# Fitting a nanobody to a DUF4251 protein

The target is a DUF4251 domain-containing protein from Mucilaginibacter: MSKTIKTFIFILSFFLATQLSYGQKQLLSYEDMKYLIENNLGKADTFMVAKGYTITKSNIKKKTRTYMATMQGGTKSSVEVRADGRKIFVEIDTDDISQYNMIHNSIAQFLVTSGTVPADIQSYNVKDLGMIYISINDTVPYSPIRKDYDIHLVADKNITSYN

The starting binder, and our first lead, is a 115-residue nanobody: EVQLVESGGGLVQTGDSLRLSCAASGSTLEPKMMAWFRQAPGKQRELVARVRNGFPIRYADFAKVRFTISRDTAKQTVYLQMSSLRPEDTAVYYCAVRYEIFRYWGQGTQVTVSS

Co-folded model of the target and the binder:
């Protein structure tokens, strides 16, 4: 087998390995949410594309960016980043339990056990990030196997100059 | 503030069709989720159908074939077309909308299906 064929096989194997790891990149961590609130909306596009998301909607007037990914196993995550006055909103709508666990496991200790938030919403006061609200959609006893999760971060703007 | 106005409920016979409507007002934000739930006497409230940005429409198993959810985003209105109604579909039907983190409910509209 020639050196050229061996080199091509080796390069192809490396390329295939990098493609197989791509699915885990799509899970947004606590630190990824922190990056999104600390940077302007233009950087959000670049960051989310690098995470394997597709830009699905951009509304400059409403200062809103929306992204979508199909995860390994066929689950989906939709992400919205919006700036509104002094607030930055990051919302993850997902039916991927690994996405839910990645965020929830990082913030579980910050659970707010009292307050004015409706009982079907779990609230977390995360000092370095802001308020995180999680609703697990309302699957009734006869529901499908898979649940839907809404993770909504509300943070005060630390970098408002790029409006 | 946010108001939900439901209409289209009533008394019908088995096999009939019925169209429910729910118009949301009082927010300048685009709804993230619009849905129909129902609650029969002595039962828990259950999802009928839900539309959510970026996701396939979701139906409860009992609704998959006979019911169709749709929306008019410009009017912030969600519809439920119910066909081949059965007595077990008798319930109060509630619409729900979510803006940001908050879910809002309508007052409900009664649907009664007689034998």
């Amino acid at each position: 087998m020639s050196k050229t064929i061996k080199t091509f096989i080796f390069i192809l194997s490396f390329f295939l390995a990098t493609q197989l790891s791509y699915g885990q990149k799509q899970l947004l961590s606590y630190e990824d949410m922190k990056y999104l609130i600390e940077n302007n909306l233009g950087k959000a596009d670049t960051f989310m594309v690098a995470k394997g998301y597709t830009i699905t909607k951009s509304n400059i007037k409403k200062k809103t960016r929306t992204y979508m990914a199909t995860m390994q196993g066929g689950t989906k995550s939709s992400v919205e980043v919006r700036a509104d006055g002094r607030k930055i909103f990051v919302e993850i709508d997902t039916d991927d339990i690994s996405q839910y666990n990645m965020i929830h496991n990082s913030i579980a200790q910050f659970l707010v056990t009292s307050g004015t938030v409706p009982a079907d919403i779990q609230s977390y006061n995360v000092k370095d990030l802001g308020m995180i609200y999680i609703s697990i959609n309302d699957t009734v006893p006869y529901s499908p196997i898979r649940k839907d999760y809404d993770i909504h971060l509300v943070a005060d703007k630390n970098i408002t100059s790029y409006n | 503030e946010v108001q939900l106005v439901e209409s289209g409920g009533g008394l019908v016979q088995t096999g009939d069709s019925l169209r429910l409507s729910c118009a949301a007002s009082g927010s300048t934000l685009e709804p993230k989720m619009m849905a129909w739930f129902r609650q029969a006497p002595g039962k828990q409230r259950e999802l009928v159908a839900r539309v959510r940005n970026g996701f396939p429409i979701r139906y409860a198993d009992f609704a998959k074939v006979r019911f169709t959810i749709s929306r008019d985003t410009a009017k912030q209105t969600v519809y439920l077309q119910m066909s081949s109604l059965r007595p077990e579909d008798t319930a109060v039907y509630y619409c729900a909308v979510r803006y940001e983190i908050f879910r809002y409910w309508g007052q409900g509209t009664q649907v009664t299906v007689s034998s």

The site lies mostly on the target's strands, where acidic E80, E91, D93, D148 and D150 sit alongside Y133 and H152. Target loops add P118 and D120. The nanobody meets this surface with its three binding loops, CDR1, CDR2 and CDR3.

Numbering runs sequentially along each chain and follows no antibody scheme. Every structure and every change in binding here is computed, not measured.

## Charged and hydrophobic contacts across the loops

Q: Binder K32 in CDR1 forms salt bridges with target E80 and E91, and I101 in CDR3 rests against target Y133 and H152. Does K32M with I101L cost us anything in binding?

A: Yes, predicted binding drops, and we keep the starting design. The mutant cannot be placed reliably on the target, so its contacts are unknown. Losing a positive charge beside acids is a plausible cause, though I101L may contribute.

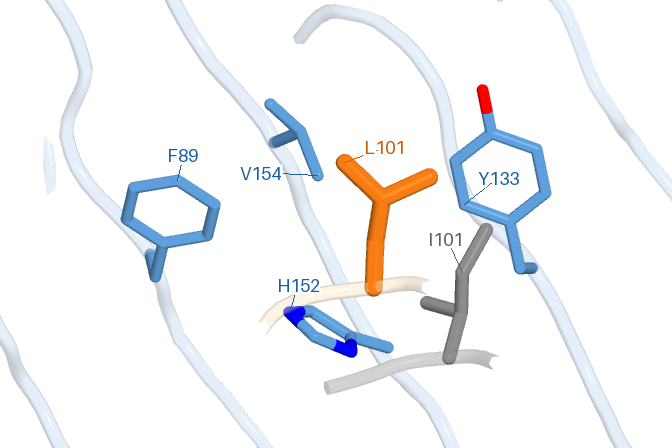
I101L is shown near target Y133 and H152, with the old side chain gray, the new one orange and target residues blue. Only one of the repeated predictions is pictured each time, with dashes for its possible hydrogen bonds; the description keeps to bonds found in a majority of the models.

Q: Binder R58 in CDR2 pairs with target D148, and F102 in CDR3 lies against target P118. How is binding affected by R58W with F102T?

A: It isn't, really, in the prediction, so neither is adopted. W58 only grazes target T139 and T102 has no lasting partner. Binder F55 and I101 gain packing against target M68 and I121, respectively, which may offset the losses.

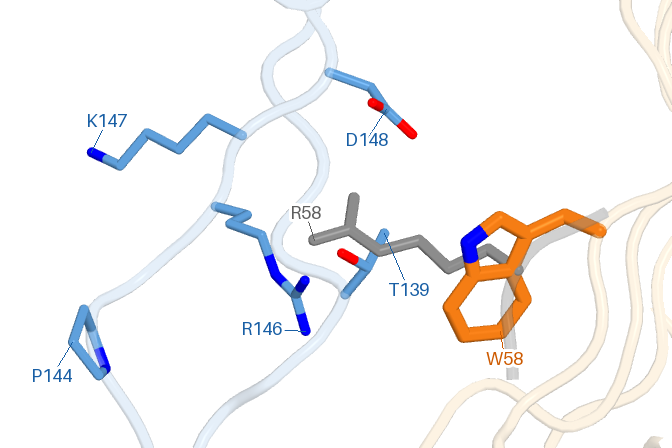
R58W is shown near target T139, R146 and D148.

Q: Binder R98 in CDR3 bridges to target E91, D93 and D150, sharing E91 with binder K32. Does K32H with R98N strengthen or weaken the complex?

A: It weakens the modelled complex, and we discard it. No dependable pose emerges. Both replacements are shorter and largely uncharged, so they probably leave the acidic cluster poorly matched.

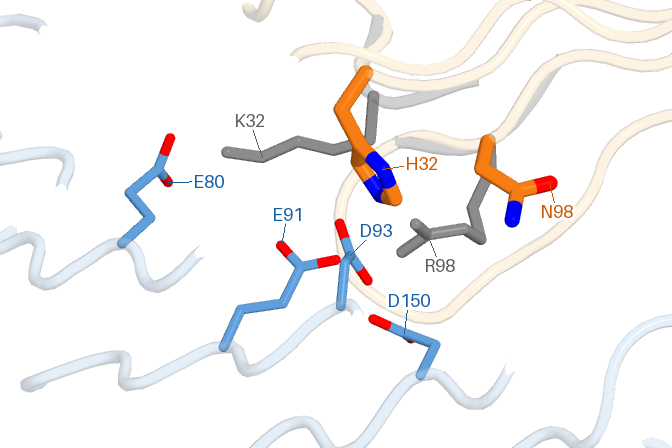
R98N and K32H are laid onto the earlier pose beside target E80, E91, D93 and D150.

## Position 33 in CDR1

Q: Binder M33 has no steady partner, while E100 in CDR3 pairs with target R82 and leans on target H152. If you don't mind my asking, does M33W with E100G loosen the binder's hold?

A: No, the predicted hold becomes firmer, and this mutant becomes the current lead. W33 settles against target N137, G100 just brushes target E91 and H152, and binder R52 gains a salt bridge to target D150. The large ring may fill space that methionine leaves open, but either mutation could be responsible.

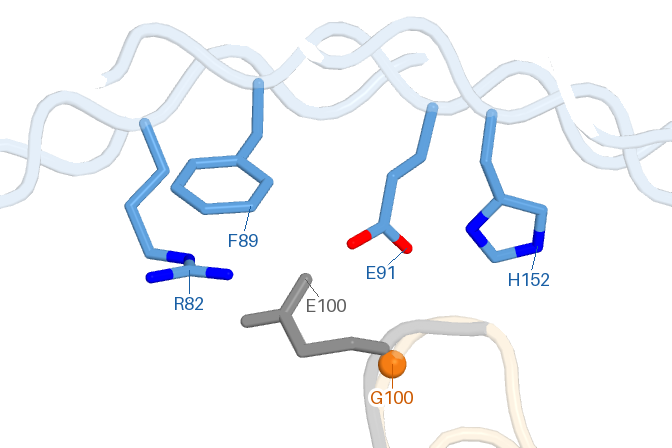
E100G is shown near target R82, E91 and H152.

Q: In CDR1, binder L29 skims target R82, and W33 now sits on target N137. Is L29D with W33L harmful or helpful?

A: Harmful, by the prediction, so L29 and W33 stay. Neither new residue keeps a target contact, and the bridge from binder R52 to target D150 disappears. That bridge is missing with methionine at 33 too, suggesting that tryptophan helps arrange its neighbors.

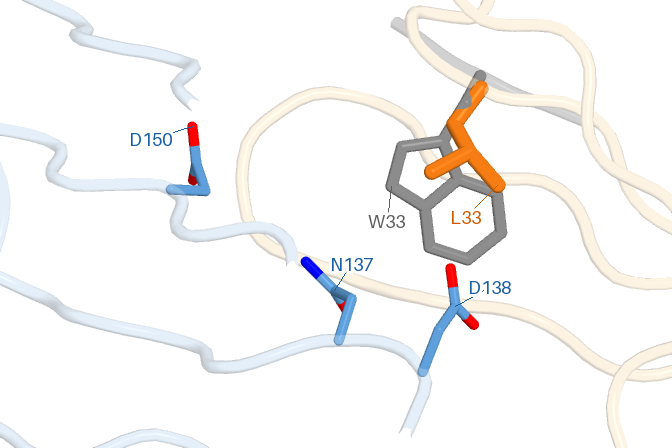
W33L is shown near target N137, D138 and D150.

## CDR2 and the surrounding salt bridges

Q: Binder R52 in CDR2 bridges to target D93, D148 and D150, and I101 still meets target Y133 and H152. Does R52Y with I101W cost us any binding?

A: Yes, a great deal of predicted binding is lost, and the current lead stands. The mutant has no trustworthy pose. Bulky aromatic rings may simply not fit at one or both positions.

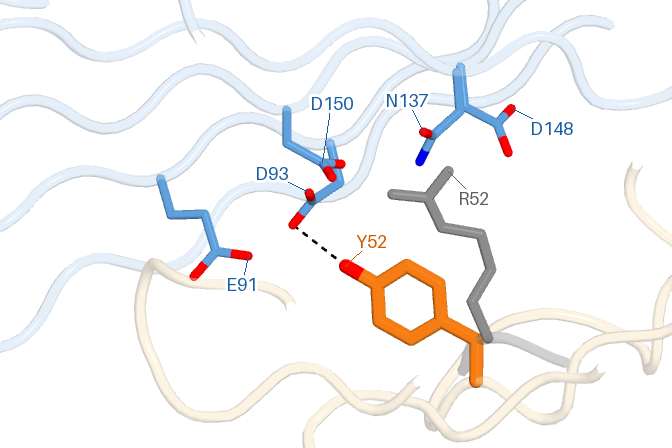
R52Y is shown near target D93, D148 and D150.

Q: Binder R50 in CDR2 touches target N137 and pairs with target D148, while F102 covers target P118. How is binding affected by R50H with F102W?

A: Very negatively, as computed, and we keep neither. With no reliable placement, we can only infer a cause: histidine lacks arginine's reach and dependable charge, and tryptophan may crowd the target loop.

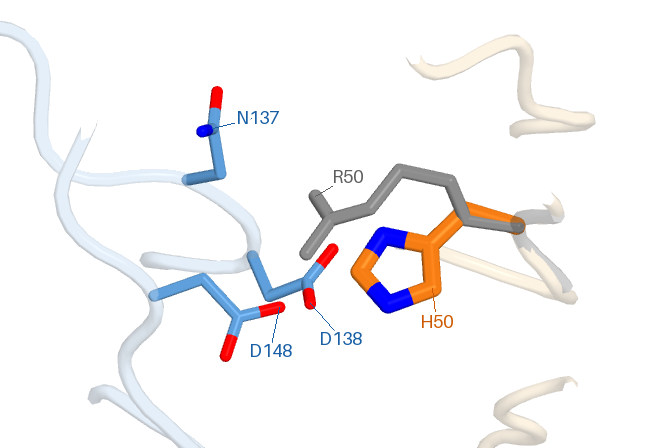
R50H is laid onto the earlier pose beside target N137, D138 and D148.

Q: Binder R52 still holds its acidic partners, and neighboring N53 lightly touches target M68. Does R52L with N53D strengthen or weaken the complex?

A: It strengthens the predicted complex, and both mutations join the current lead. L52 has no steady contact in this model, and D53 only grazes target M68. The contacts do not explain the gain, which comes despite the lost salt bridges.

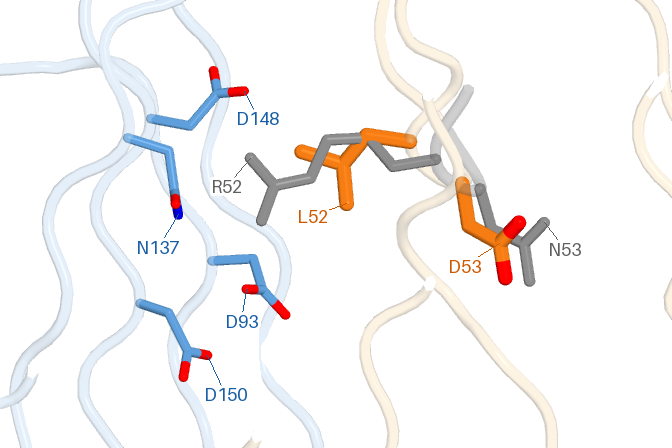
R52L and N53D are shown with target D93, D148 and D150.

Q: Binder E30 in CDR1 pairs with target K57, and L52 has no regular partner. May I ask whether E30D with L52N reduces the binder's hold?

A: Yes, the expected hold is reduced, so E30 and L52 remain. D30 preserves the salt bridge and N52 brushes target D93, but binder F55 loses its packing against target M68. Leucine may support CDR2's shape better than polar asparagine does, although E30D could also matter.

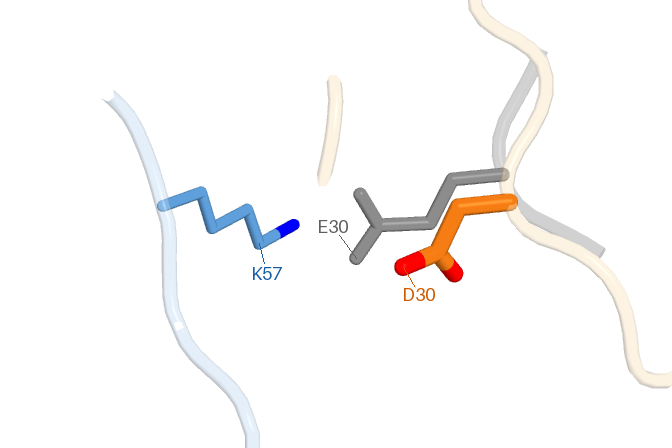
E30D is shown beside target K57.

Q: Binder T28 in CDR1 grazes target K62, while R103 in CDR3 bridges to target D120 and hydrogen-bonds to target N137. Is T28S with R103K harmful or helpful?

A: Neither, apparently, in the prediction, and the current lead is unchanged. S28 has no lasting contact. K103 keeps the hydrogen bond but loses the bridge, and binder E30 also parts from target K57. These ion pairs may contribute little, as is common where water competes for charges.

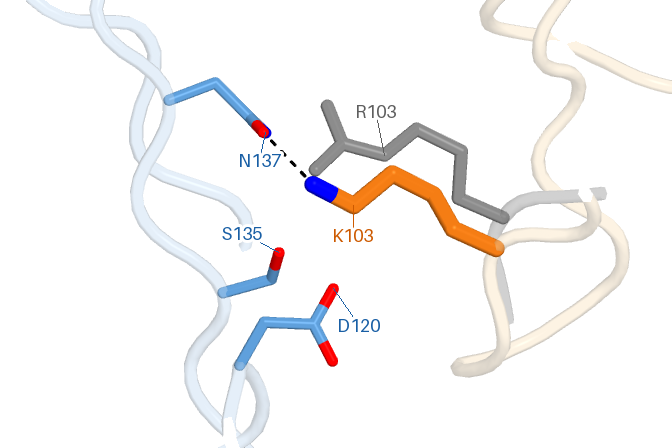
R103K is shown near target D120, S135 and N137.

Q: Binder R50 pairs with target D148. Binder R58 now bridges to target D95 and lies against the like-charged target R146. Does R50G with R58Y cost us anything?

A: Yes, predicted binding falls sharply, and both arginines stay. No convincing pose is found. Since an aromatic at 58 is tolerated earlier and both mutants lacking R50 fare very badly, losing R50 is the likelier cause, though it is never changed alone.

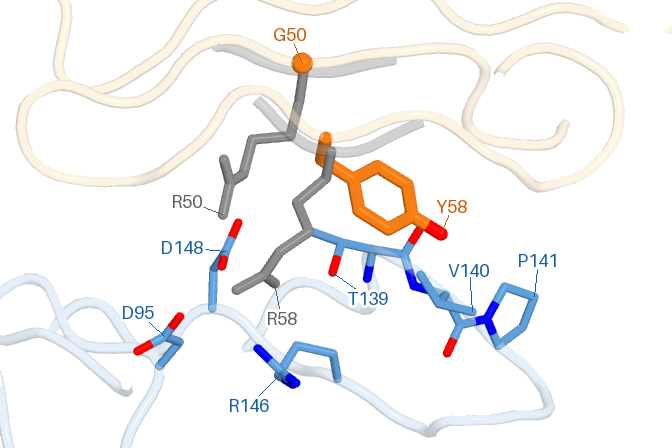
R58Y and R50G are laid onto the earlier pose beside target D95, R146 and D148.

## CDR3 and the small loop residues

Q: Binder P31 in CDR1 makes no steady contact, and F102 rests on target P118. How is binding affected by P31A with F102L?

A: Positively, by the computation, and this mutant becomes the current lead. A31 also lacks a partner and L102 still meets target P118, so the contacts offer no clear explanation. Removing proline may let CDR1 settle more comfortably.

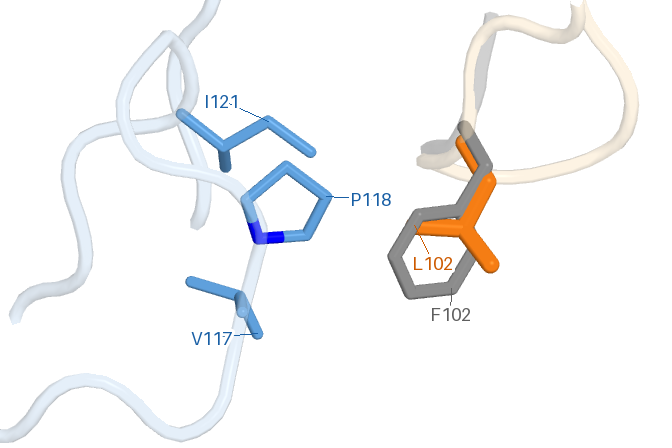
F102L is shown near target V117, P118 and I121.

Q: Binder G54 in CDR2 skims target M68 and K76, and L102 sits against target P118. Does G54R with L102Y strengthen or weaken the complex?

A: It weakens the predicted complex and is set aside. Yet R54 hydrogen-bonds to the backbone of target T56 and presses against T56 and M68, while Y102 meets target P118 and I121. These contacts do not explain the loss; giving up glycine's backbone freedom is one possible cost.

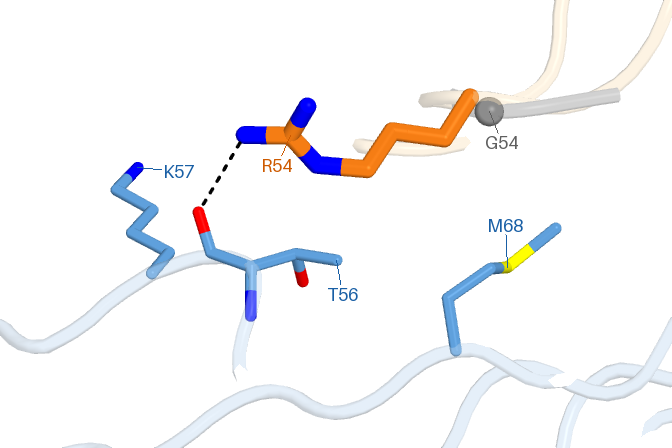
G54R is shown near target T56, K57 and M68.

Q: Binder A31 has no steady partner, and G100 makes a backbone hydrogen bond to target H152. Might I ask whether A31P with G100D loosens the hold?

A: Yes, the modelled hold loosens, so A31 and G100 stay. D100 keeps the hydrogen bond and P31 finds no partner, but binder E30 loses its bridge to target K57. Proline may constrain CDR1 unfavorably, or the added acid may suit this acidic surface poorly.

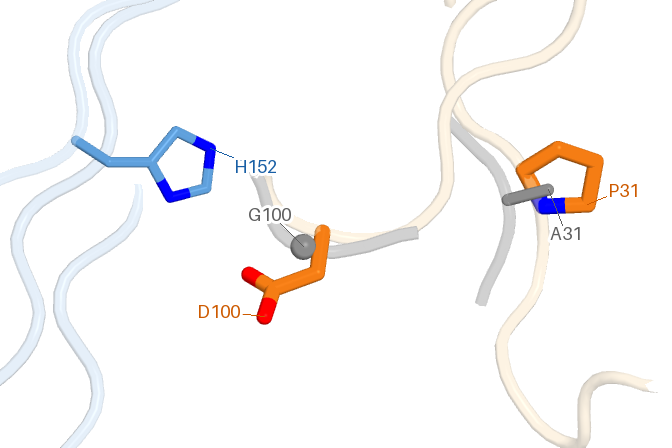
G100D and A31P are shown with target H152.

Q: Binder G100 and L102 still meet target H152 and P118, respectively. Is restoring the starting residues, G100E with L102F, harmful or helpful?

A: Neither, as far as the prediction goes, and we keep the current lead. E100 retains the backbone bond and regains its bridge to target R82, while F102 lies against target V117 and P118. This hints that M33W and P31A drive their respective gains, although the two reversions could be cancelling each other.

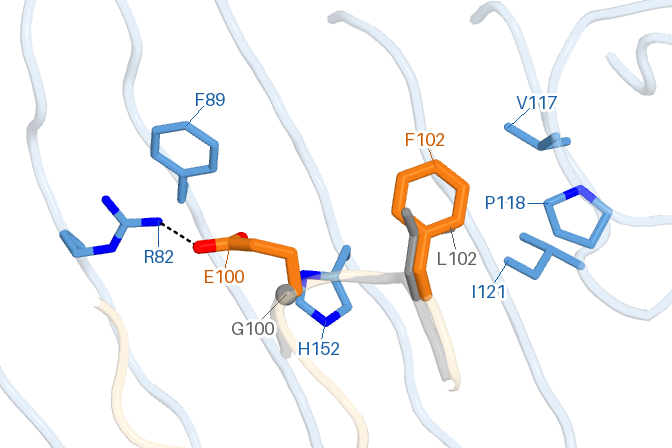
G100E and L102F are shown near target R82, V117, P118 and H152.

## The interface as a whole

The best design carries P31A, M33W, R52L, N53D, E100G and F102L: EVQLVESGGGLVQTGDSLRLSCAASGSTLEAKWMAWFRQAPGKQRELVARVLDGFPIRYADFAKVRFTISRDTAKQTVYLQMSSLRPEDTAVYYCAVRYGILRYWGQGTQVTVSS

Its predicted binding is far better than the starting design's, and its interface is modelled with moderate confidence.

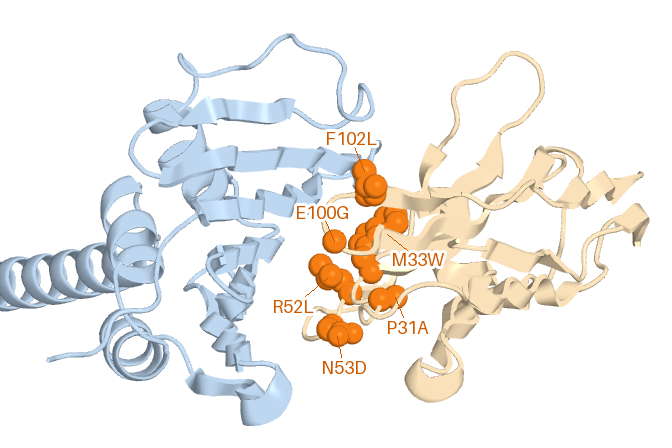
The final complex shows the target in pale blue and the binder in pale orange, with side chains that differ from the start as orange spheres.

Because the mutations come in pairs, lessons about single positions remain inferences. The predictions favor long, positive binder side chains facing the acidic strands: K32 against target E80 and E91, R50 against target D148, and R98 against target E91, D93 and D150. Hydrophobic packing surrounds them, with binder F55 across the patch around target M68, K76 and D93, I101 on target Y133 and H152, and leucine or phenylalanine at 102 on target P118.

The predictions also favor binder A31, W33 and L52 with D53, perhaps partly for loop shape. They tolerate glycine or glutamate at 100 and either arginine or lysine at 103. They disfavor mutants that strip the charge from binder 32, 50 or 98, put large rings at 52 and 101, or combine arginine at 54 with tyrosine at 102. On this target, extra contacts alone do not promise better predicted binding.